# Designing a nanobody against flagellar protein FliT

The target is flagellar protein FliT from Nitrosomonadales: MESQNLIQEYTALAALMSQMLGAAQQNDWDKVSALEVAYLAKMNQIKVQENTVKLGDALKSQKKVIIQQILADDHAIRSLIHPWMNKLSQLMQPHQSQAMQTKLNNAYRM

The starting nanobody, numbered sequentially along its chain, is: QVQLQESGGGLVQPGGSLRLSCTASESSSSIKLMGWYRQISGKERELVARIFKARGYTDYSDSVKGRFTITRDNTKNTVYLQMNSLKRGDTAVYYCNAIVRVRGQLIAIWGQGTQVTVSS

Predicted structure:
């Protein structure tokens, strides 16, 4: 069913955002960026499919739940970014301790 | 070595606009955080705006929020600061900054600074 395929695509989109959250929790920000490329590509595919597919009420409800999960994970990722930006910005302070420098270098994963 | 090249400063009337540019000499994959700081005469450098590599997440100081916009062009390794509705209190030297990973070490790199003067 084309409608079920669209729901499966939203499910795959949610899986990408969940993987992004997992990477962010591990301070693997390069992996977050790579997953975002895949996320945006899937979003574009979904946008095209939605032009030709109409969902019934049950599938609209499934879509709503999936989108709510995506938004919750997105919010969690954003909640991690701001404190991390503050930590990185400490590298700009001229009197920063050697221990702080080492901690930041070790915490930011490739 | 990563180096930053700034441009776009100048003299502008209150209410006017300027756009600052900062281009990094290395690929964007090594750059984790870029932003703009400013030094108002007699004060310490202060954050204006920054953009994180992941998600393109942006952050602004309260004094510029709604007037300034930071954007990044990853294909050109360039960040821009669009400054609208400029006020006399925005007069400062504006510095581009980047946090980069070089051989496994995070380091801070600064541009040379560009003067922005808001005066009638």
């Amino acid at each position: 069913m084309e409608s079920q395929n669209l729901i499966q695509e939203y499910t795959a989109l949610a899986a990408l955002m969940s993987q992004m959250l997992g990477a962010a929790q591990q301070n693997d920000w390069d992996k977050v960026s790579a997953l975002e490329v895949a996320y945006l590509a899937k979003m574009n595919q979904i946008k095209v499919q939605e032009n030709t597919v109409k969902l019934g009420d049950a599938l609209k409800s499934q879509k709503k739940v999936i989108i709510q999960q995506i938004l919750a994970d997105d919010h969690a990722i954003r909640s991690l970014i701001h404190p991390w930006m503050n930590k990185l910005s400490q590298l700009m302070q001229p009197h920063q301790s050697q221990a702080m420098q080492t901690k930041l270098n070790n915490a930011y994963r490739m | 070595q990563v180096q930053l090249q700034e441009s776009g400063g100048g003299l502008v009337q209150p209410g006017g606009s300027l756009r600052l540019s900062c281009t990094a000499s290395e690929s964007s994959s090594s750059i984790k955080l870029m932003g703009w700081y400013r030094q108002i005469s007699g004060k310490e450098r202060e954050l204006v705006a920054r953009i994180f590599k992941a998600r393109g997440y942006t952050d602004y100081s309260d004094s510029v929020k709604g007037r300034f916009t930071i954007t990044r062009d990853n294909t050109k390794n360039t960040v821009y600061l669009q400054m609208n509705s400029l006020k006399r209190g925005d007069t400062a030297v504006y510095y581009c900054n980047a946090i980069v990973r070089v051989r496994g070490q995070l380091i801070a790199i600064w541009g040379q600074g560009t003067q922005v003067t808001v005066s009638s």

All structures and binding outcomes here are computed predictions, not measurements.

## 1. Phe52Ile/Arg55Thr/Asp59His/Asn97Met

In the binder's CDR2, Phe52 sits among target Trp29, Ile81, Trp84, Met85, Leu88 and Tyr108, Arg55 forms salt bridges with target Glu36 and Asp74, and Asp59 hydrogen-bonds to target His82. Asn97 in CDR3 touches target Met92.

The mutant ranks far lower than its parent, the best design so far. It cannot be placed reliably on the target, and no single edit can be blamed.

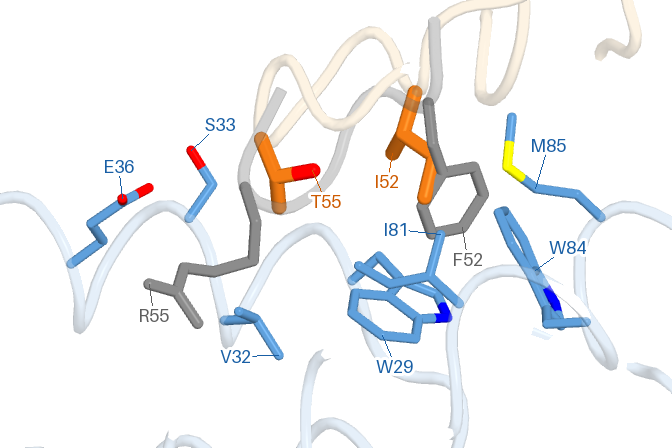
Phe52Ile/Arg55Thr near target Trp29, Glu36 and Ile81, with old side chains gray, new ones orange and target residues blue. Each close-up shows one of several predicted models, with close polar atoms joined by dashes; some don't hold up in repeat predictions, and the text doesn't count them.

## 2. Phe52Trp

Phe52 alone changes, in its hydrophobic patch on the target. The edit is expected to hurt. Tryptophan reaches target Val32 but loses Met85, Leu88 and Tyr108, suggesting that with these neighbours the larger ring seats differently.

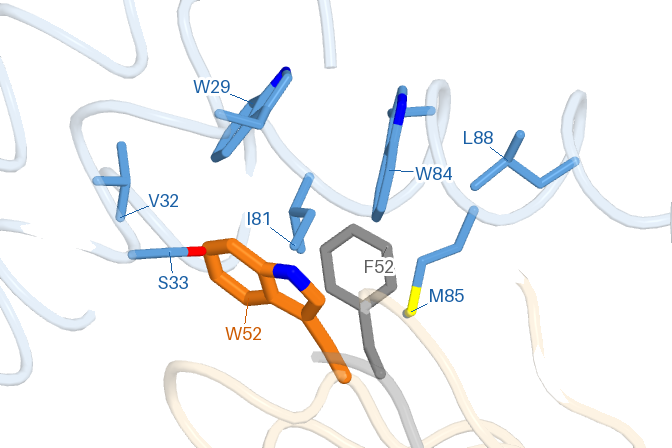
Phe52Trp among target Trp29, Val32, Ile81 and Trp84.

## 3. Arg50Tyr

Arg50 in CDR2 hydrogen-bonds to target Asn86, Ser89 and the Met85 backbone. With tyrosine, the design ranks far lower. No dependable binding geometry emerges, perhaps because a rigid phenol cannot reproduce arginine's spread of hydrogen bonds.

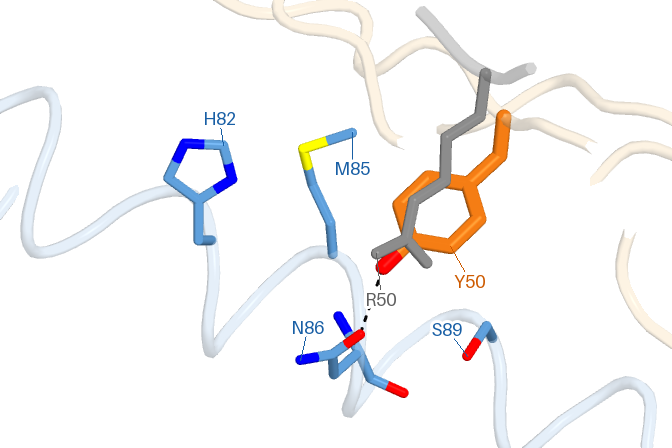
Arg50Tyr beside target Met85, Asn86 and Ser89.

## 4. Tyr57Val

Tyr57 in CDR2 lies against target Arg78, Ile81 and Met85. This mutant ranks higher and becomes the parent.

Valine touches target Arg78, Ile81 and His82, while binder Leu33 and Ile99 gain contact with target Leu88. A compact side chain may let the binder settle better along this helix, outweighing lost polar links to target Asp30 and His82.

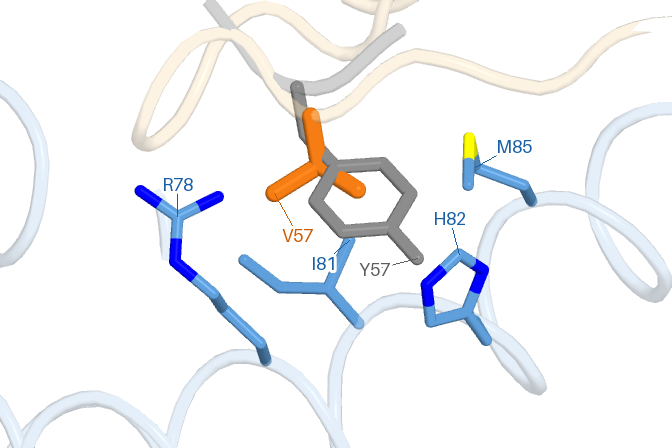
Tyr57Val against target Arg78, Ile81, His82 and Met85.

## 5. Arg55Phe

Binder Arg55 pairs with target Glu36 and Asp74 but lies near the positive Arg78. The ranking is essentially unchanged, so the parent stays.

Phenylalanine nestles among target Met17, Met20, Val32, Ile77 and Ile81, keeping the backbone hydrogen bond to Glu36. Hydrophobic contact apparently makes up for the salt bridges.

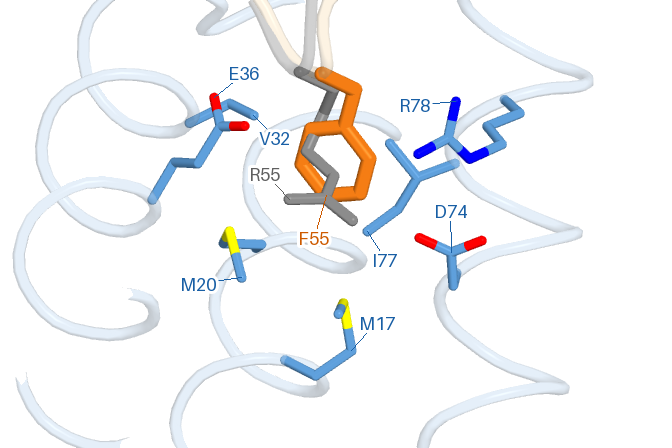
Arg55Phe among target Met17, Met20, Glu36 and Asp74.

## 6. Leu33Ile/Val57Tyr/Arg101Trp/Gln105Glu

Leu33 in CDR1 touches target Met85 and Leu88, and binder Val57 rests by target Ile81. In CDR3, Arg101 hydrogen-bonds to the target backbone at Asn105 and Tyr108, while Gln105 grazes target Asn105.

Together the edits are expected to hurt badly. Trp101 makes contact without those backbone bonds, and binder Arg50 loses its bonds to target Asn86 and Ser89. These losses may contribute, as may undoing Tyr57Val.

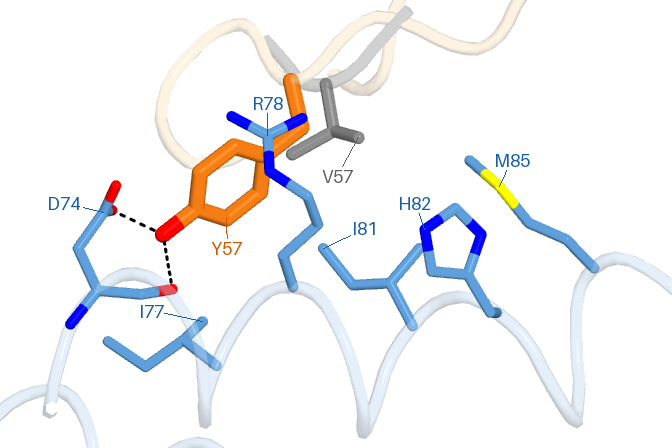
Val57Tyr near target Asp74, Ile77, Arg78 and Ile81.

## 7. Lys53Thr

In the parent, Lys53 of CDR2 only skims target Asp30 and Ser33. The mutant ranks about level and is not kept. Threonine just brushes target Ser33, so one marginal contact seems to replace another.

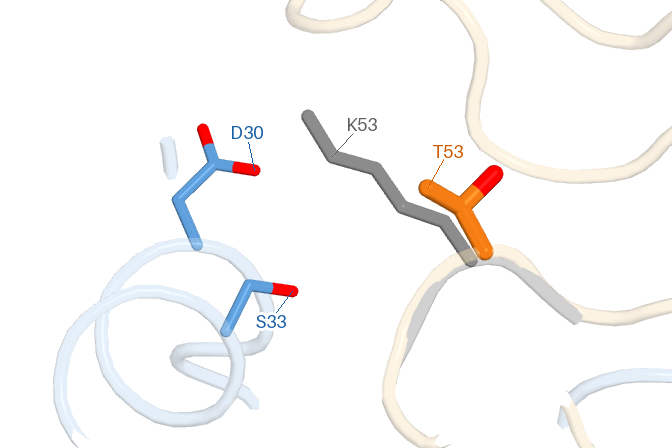
Lys53Thr beside target Asp30 and Ser33.

## 8. Lys53Gly

The same lightly engaged lysine now loses its side chain altogether. This design ranks lower. Binder Phe52 loses target Tyr108, and binder Ala54 leaves target Trp29 and Val32. Since threonine is tolerated, glycine's flexibility may be unsettling the loop.

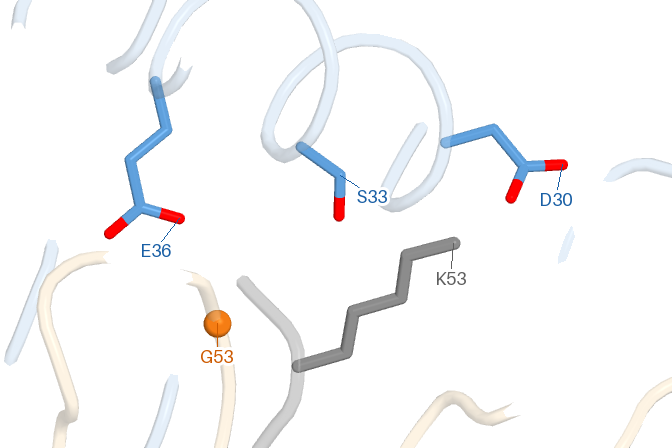
Lys53Gly near target Asp30, Ser33 and Glu36.

## 9. Lys32Arg/Arg50Tyr/Asp59Arg/Leu106Met

Lys32 in CDR1 forms a salt bridge with target Asp30. Binder Arg50 bonds to the helix around target Met85, which binder Asp59 scarcely reaches. Leu106 in CDR3 lies along target Leu104, Asn105 and Tyr108.

The combination ranks lower. Tyr50 lacks arginine's hydrogen bonds, and Met106 shifts to target Leu88, giving up backbone bonds to target Gln101 and Asn105. Arg50Tyr, harmful alone, is a plausible contributor.

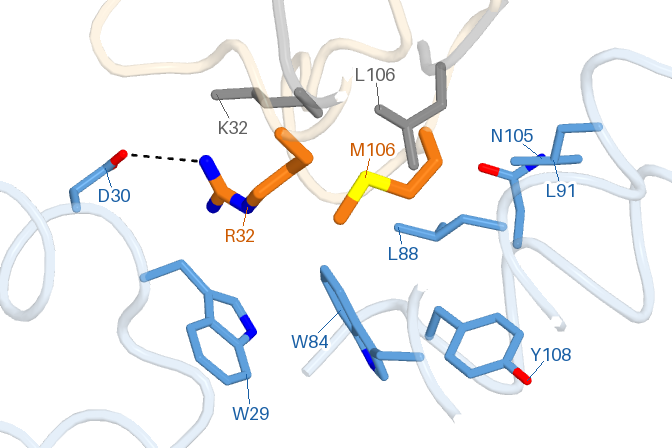
Lys32Arg/Leu106Met with target Trp29, Asp30, Leu88 and Tyr108.

## 10. Lys32Asp

This edit reverses the charge of binder Lys32, which pairs with target Asp30 and touches Tyr108 and Met110. It is expected to help and is carried forward.

Asp32 sits near the like-charged target Asp30 but hydrogen-bonds to target Tyr108. Binder Lys53 takes over the salt bridge and also engages target Trp29 and Tyr108. The rearranged network probably outweighs the repulsion.

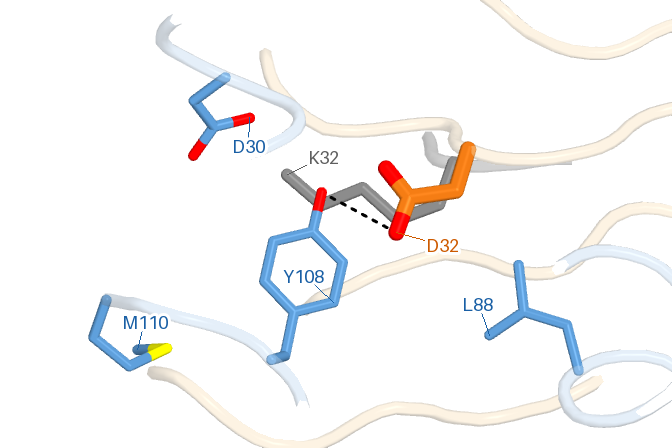
Lys32Asp beside target Asp30, Tyr108 and Met110.

## 11. Asp32Met/Phe52Thr/Arg55Ile/Val57Thr

Binder Asp32 bonds to target Tyr108. In CDR2, Phe52, Arg55 and Val57 surround target Ile81, with the arginine also bridging to target Glu36 and Asp74.

The result ranks lower than the parent. Thr52 no longer reaches target Trp29 or Trp84, Ile55 cannot form salt bridges, and binder Lys53 loses its new partners. Any of these could matter.

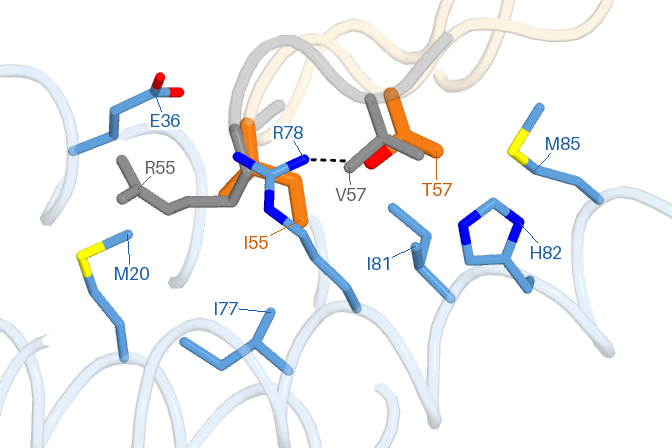
Arg55Ile/Val57Thr near target Glu36, Arg78 and Ile81.

## 12. Gly104Asp

Gly104 in CDR3 sits at the fringe, by target Asn105 and Met110. Aspartate makes no appreciable difference, and the parent is retained. The new side chain hardly meets the target, which likely explains the tolerance.

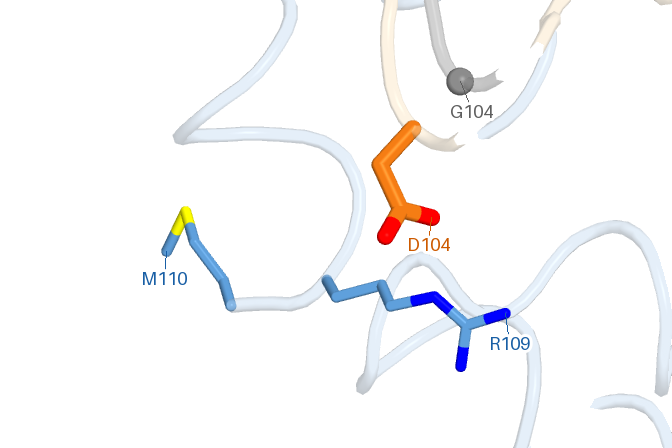
Gly104Asp near target Arg109 and Met110.

## 13. Asp32Gln/Lys53Asn/Arg55Gly/Gln105Glu

Binder Asp32 and Lys53 both bond to target Tyr108, binder Lys53 and Arg55 supply salt bridges, and binder Gln105 is peripheral. These edits are expected to hurt.

Gln32, Asn53 and Glu105 all make hydrogen bonds, but the salt bridges to target Asp30, Glu36 and Asp74 disappear. The new bonds probably cannot repay that loss and the space Gly55 leaves empty.

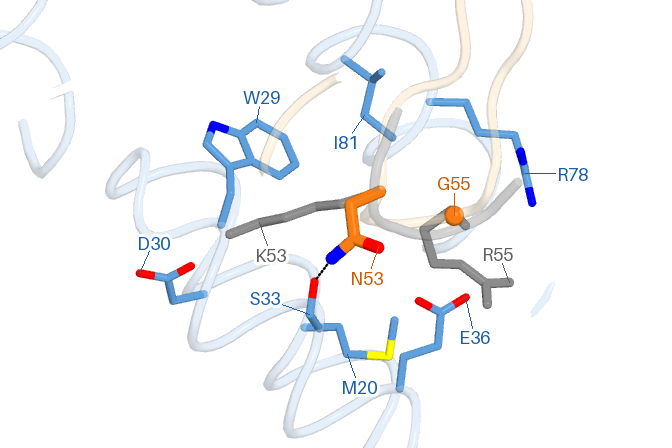
Lys53Asn/Arg55Gly with target Asp30, Ser33, Glu36 and Arg78.

## 14. Asp32Asn/Phe52Asp/Arg55Glu/Arg101Tyr

Binder Asp32 and Arg101 lie by target Asp30 and Tyr108, while binder Phe52 fills the hydrophobic patch and Arg55 faces acidic residues.

The mutant ranks far lower, and its placement is too uncertain to read contacts from. Burying Asp52 and pointing Glu55 toward target Glu36 and Asp74 would both plausibly be costly.

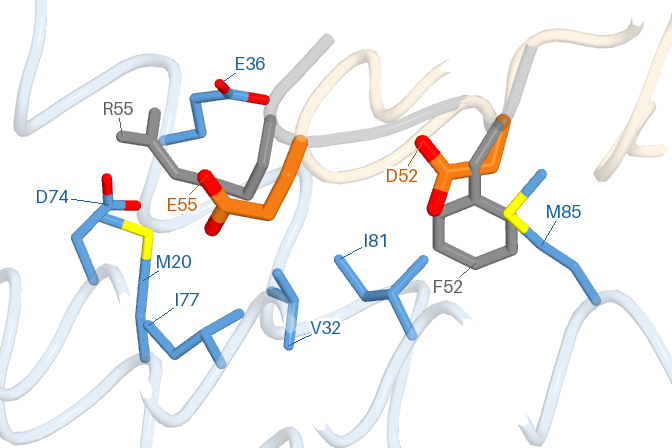
Phe52Asp/Arg55Glu laid onto the parent's pose, near target Glu36, Asp74, Ile81 and Met85.

## 15. Phe52Trp/Lys53Arg/Arg55Phe/Gly104Asp

Binder Phe52 touches target Trp29, Ile81, Trp84 and Met85. Its neighbours Lys53 and Arg55 hold their salt bridges, and binder Gly104 remains at the fringe. The mutant ranks higher, and all four edits pass into the parent.

Trp52 keeps phenylalanine's partners and adds target Leu88 and Tyr108. Arg53 pairs with target Asp30 and bonds to Ser33, while Phe55 reaches target Met17, Met20 and Ile77. In earlier parents, Phe52Trp alone hurts, and Arg55Phe and Gly104Asp are neutral. The surroundings may now suit tryptophan, but no edit can be credited separately.

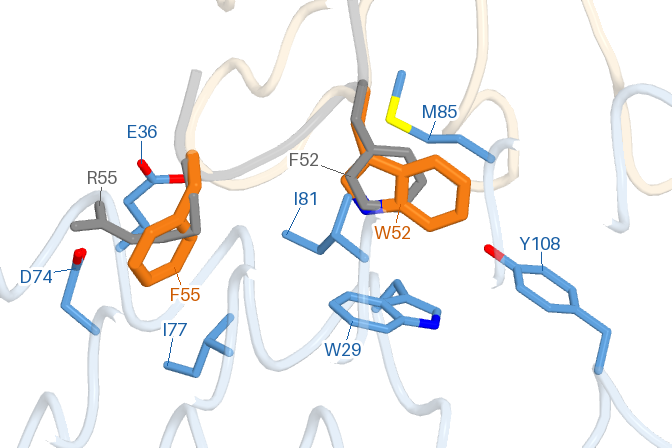
Phe52Trp/Arg55Phe among target Trp29, Ile77, Ile81 and Tyr108.

## 16. Asp32Gln/Arg53Asn/Ile99Val/Gln105Glu

Binder Asp32 bonds to target Tyr108, and binder Arg53 to target Asp30 and Ser33. In CDR3, Ile99 touches target Leu88, Leu91 and Met92, while Gln105 sits at the rim.

This design ranks far lower. Val99 keeps isoleucine's partners, but Asn53 loses the salt bridge, and target Tyr108 loses both its bond to binder position 32 and its contact with Trp52. Disruption of that network is a likely cause.

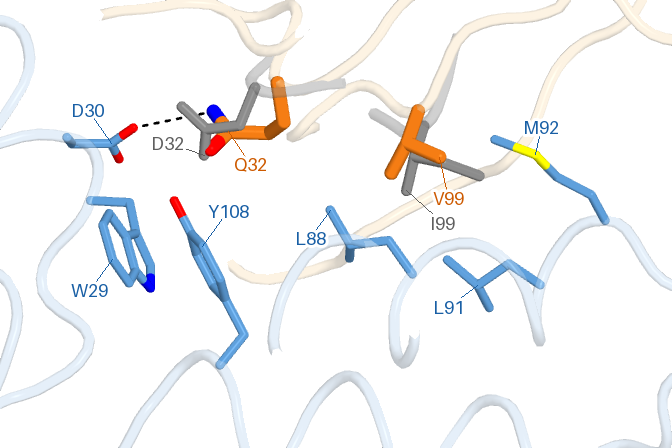
Asp32Gln/Ile99Val with target Asp30, Leu88, Met92 and Tyr108.

## What FliT wants from a binder

The best design is mutant 15, which ranks far higher than the start and has a confidently predicted interface. It carries Lys32Asp/Phe52Trp/Lys53Arg/Arg55Phe/Tyr57Val/Gly104Asp.

Its sequence is: QVQLQESGGGLVQPGGSLRLSCTASESSSSIDLMGWYRQISGKERELVARIWRAFGVTDYSDSVKGRFTITRDNTKNTVYLQMNSLKRGDTAVYYCNAIVRVRDQLIAIWGQGTQVTVSS

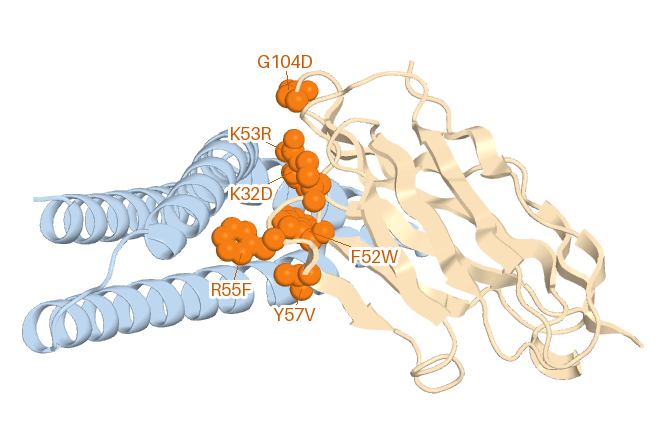
The final complex, with the target pale blue, the binder pale orange and side chains that differ from the start as orange spheres.

The predictions favor an interface centred on the binder's CDR2: arginine at 50 for hydrogen bonds, an aromatic ring at 52 against target Trp29, Ile81 and Trp84, and compact valine at 57. Tryptophan at 52 succeeds only alongside other edits. Position 55 accepts either arginine for salt bridges or phenylalanine for hydrophobic contact.

Around target Asp30 and Tyr108, they favor binder Asp32 together with a positive side chain at 53. Binder Leu33, Ile99 and Leu106 supply further nonpolar contact, though none is tested alone, and position 104 tolerates glycine or aspartate.

The changes to avoid, by these predictions, are tyrosine at 50, glycine at 53, and combinations that remove the ring at 52 or dismantle the network formed by 32 and 53.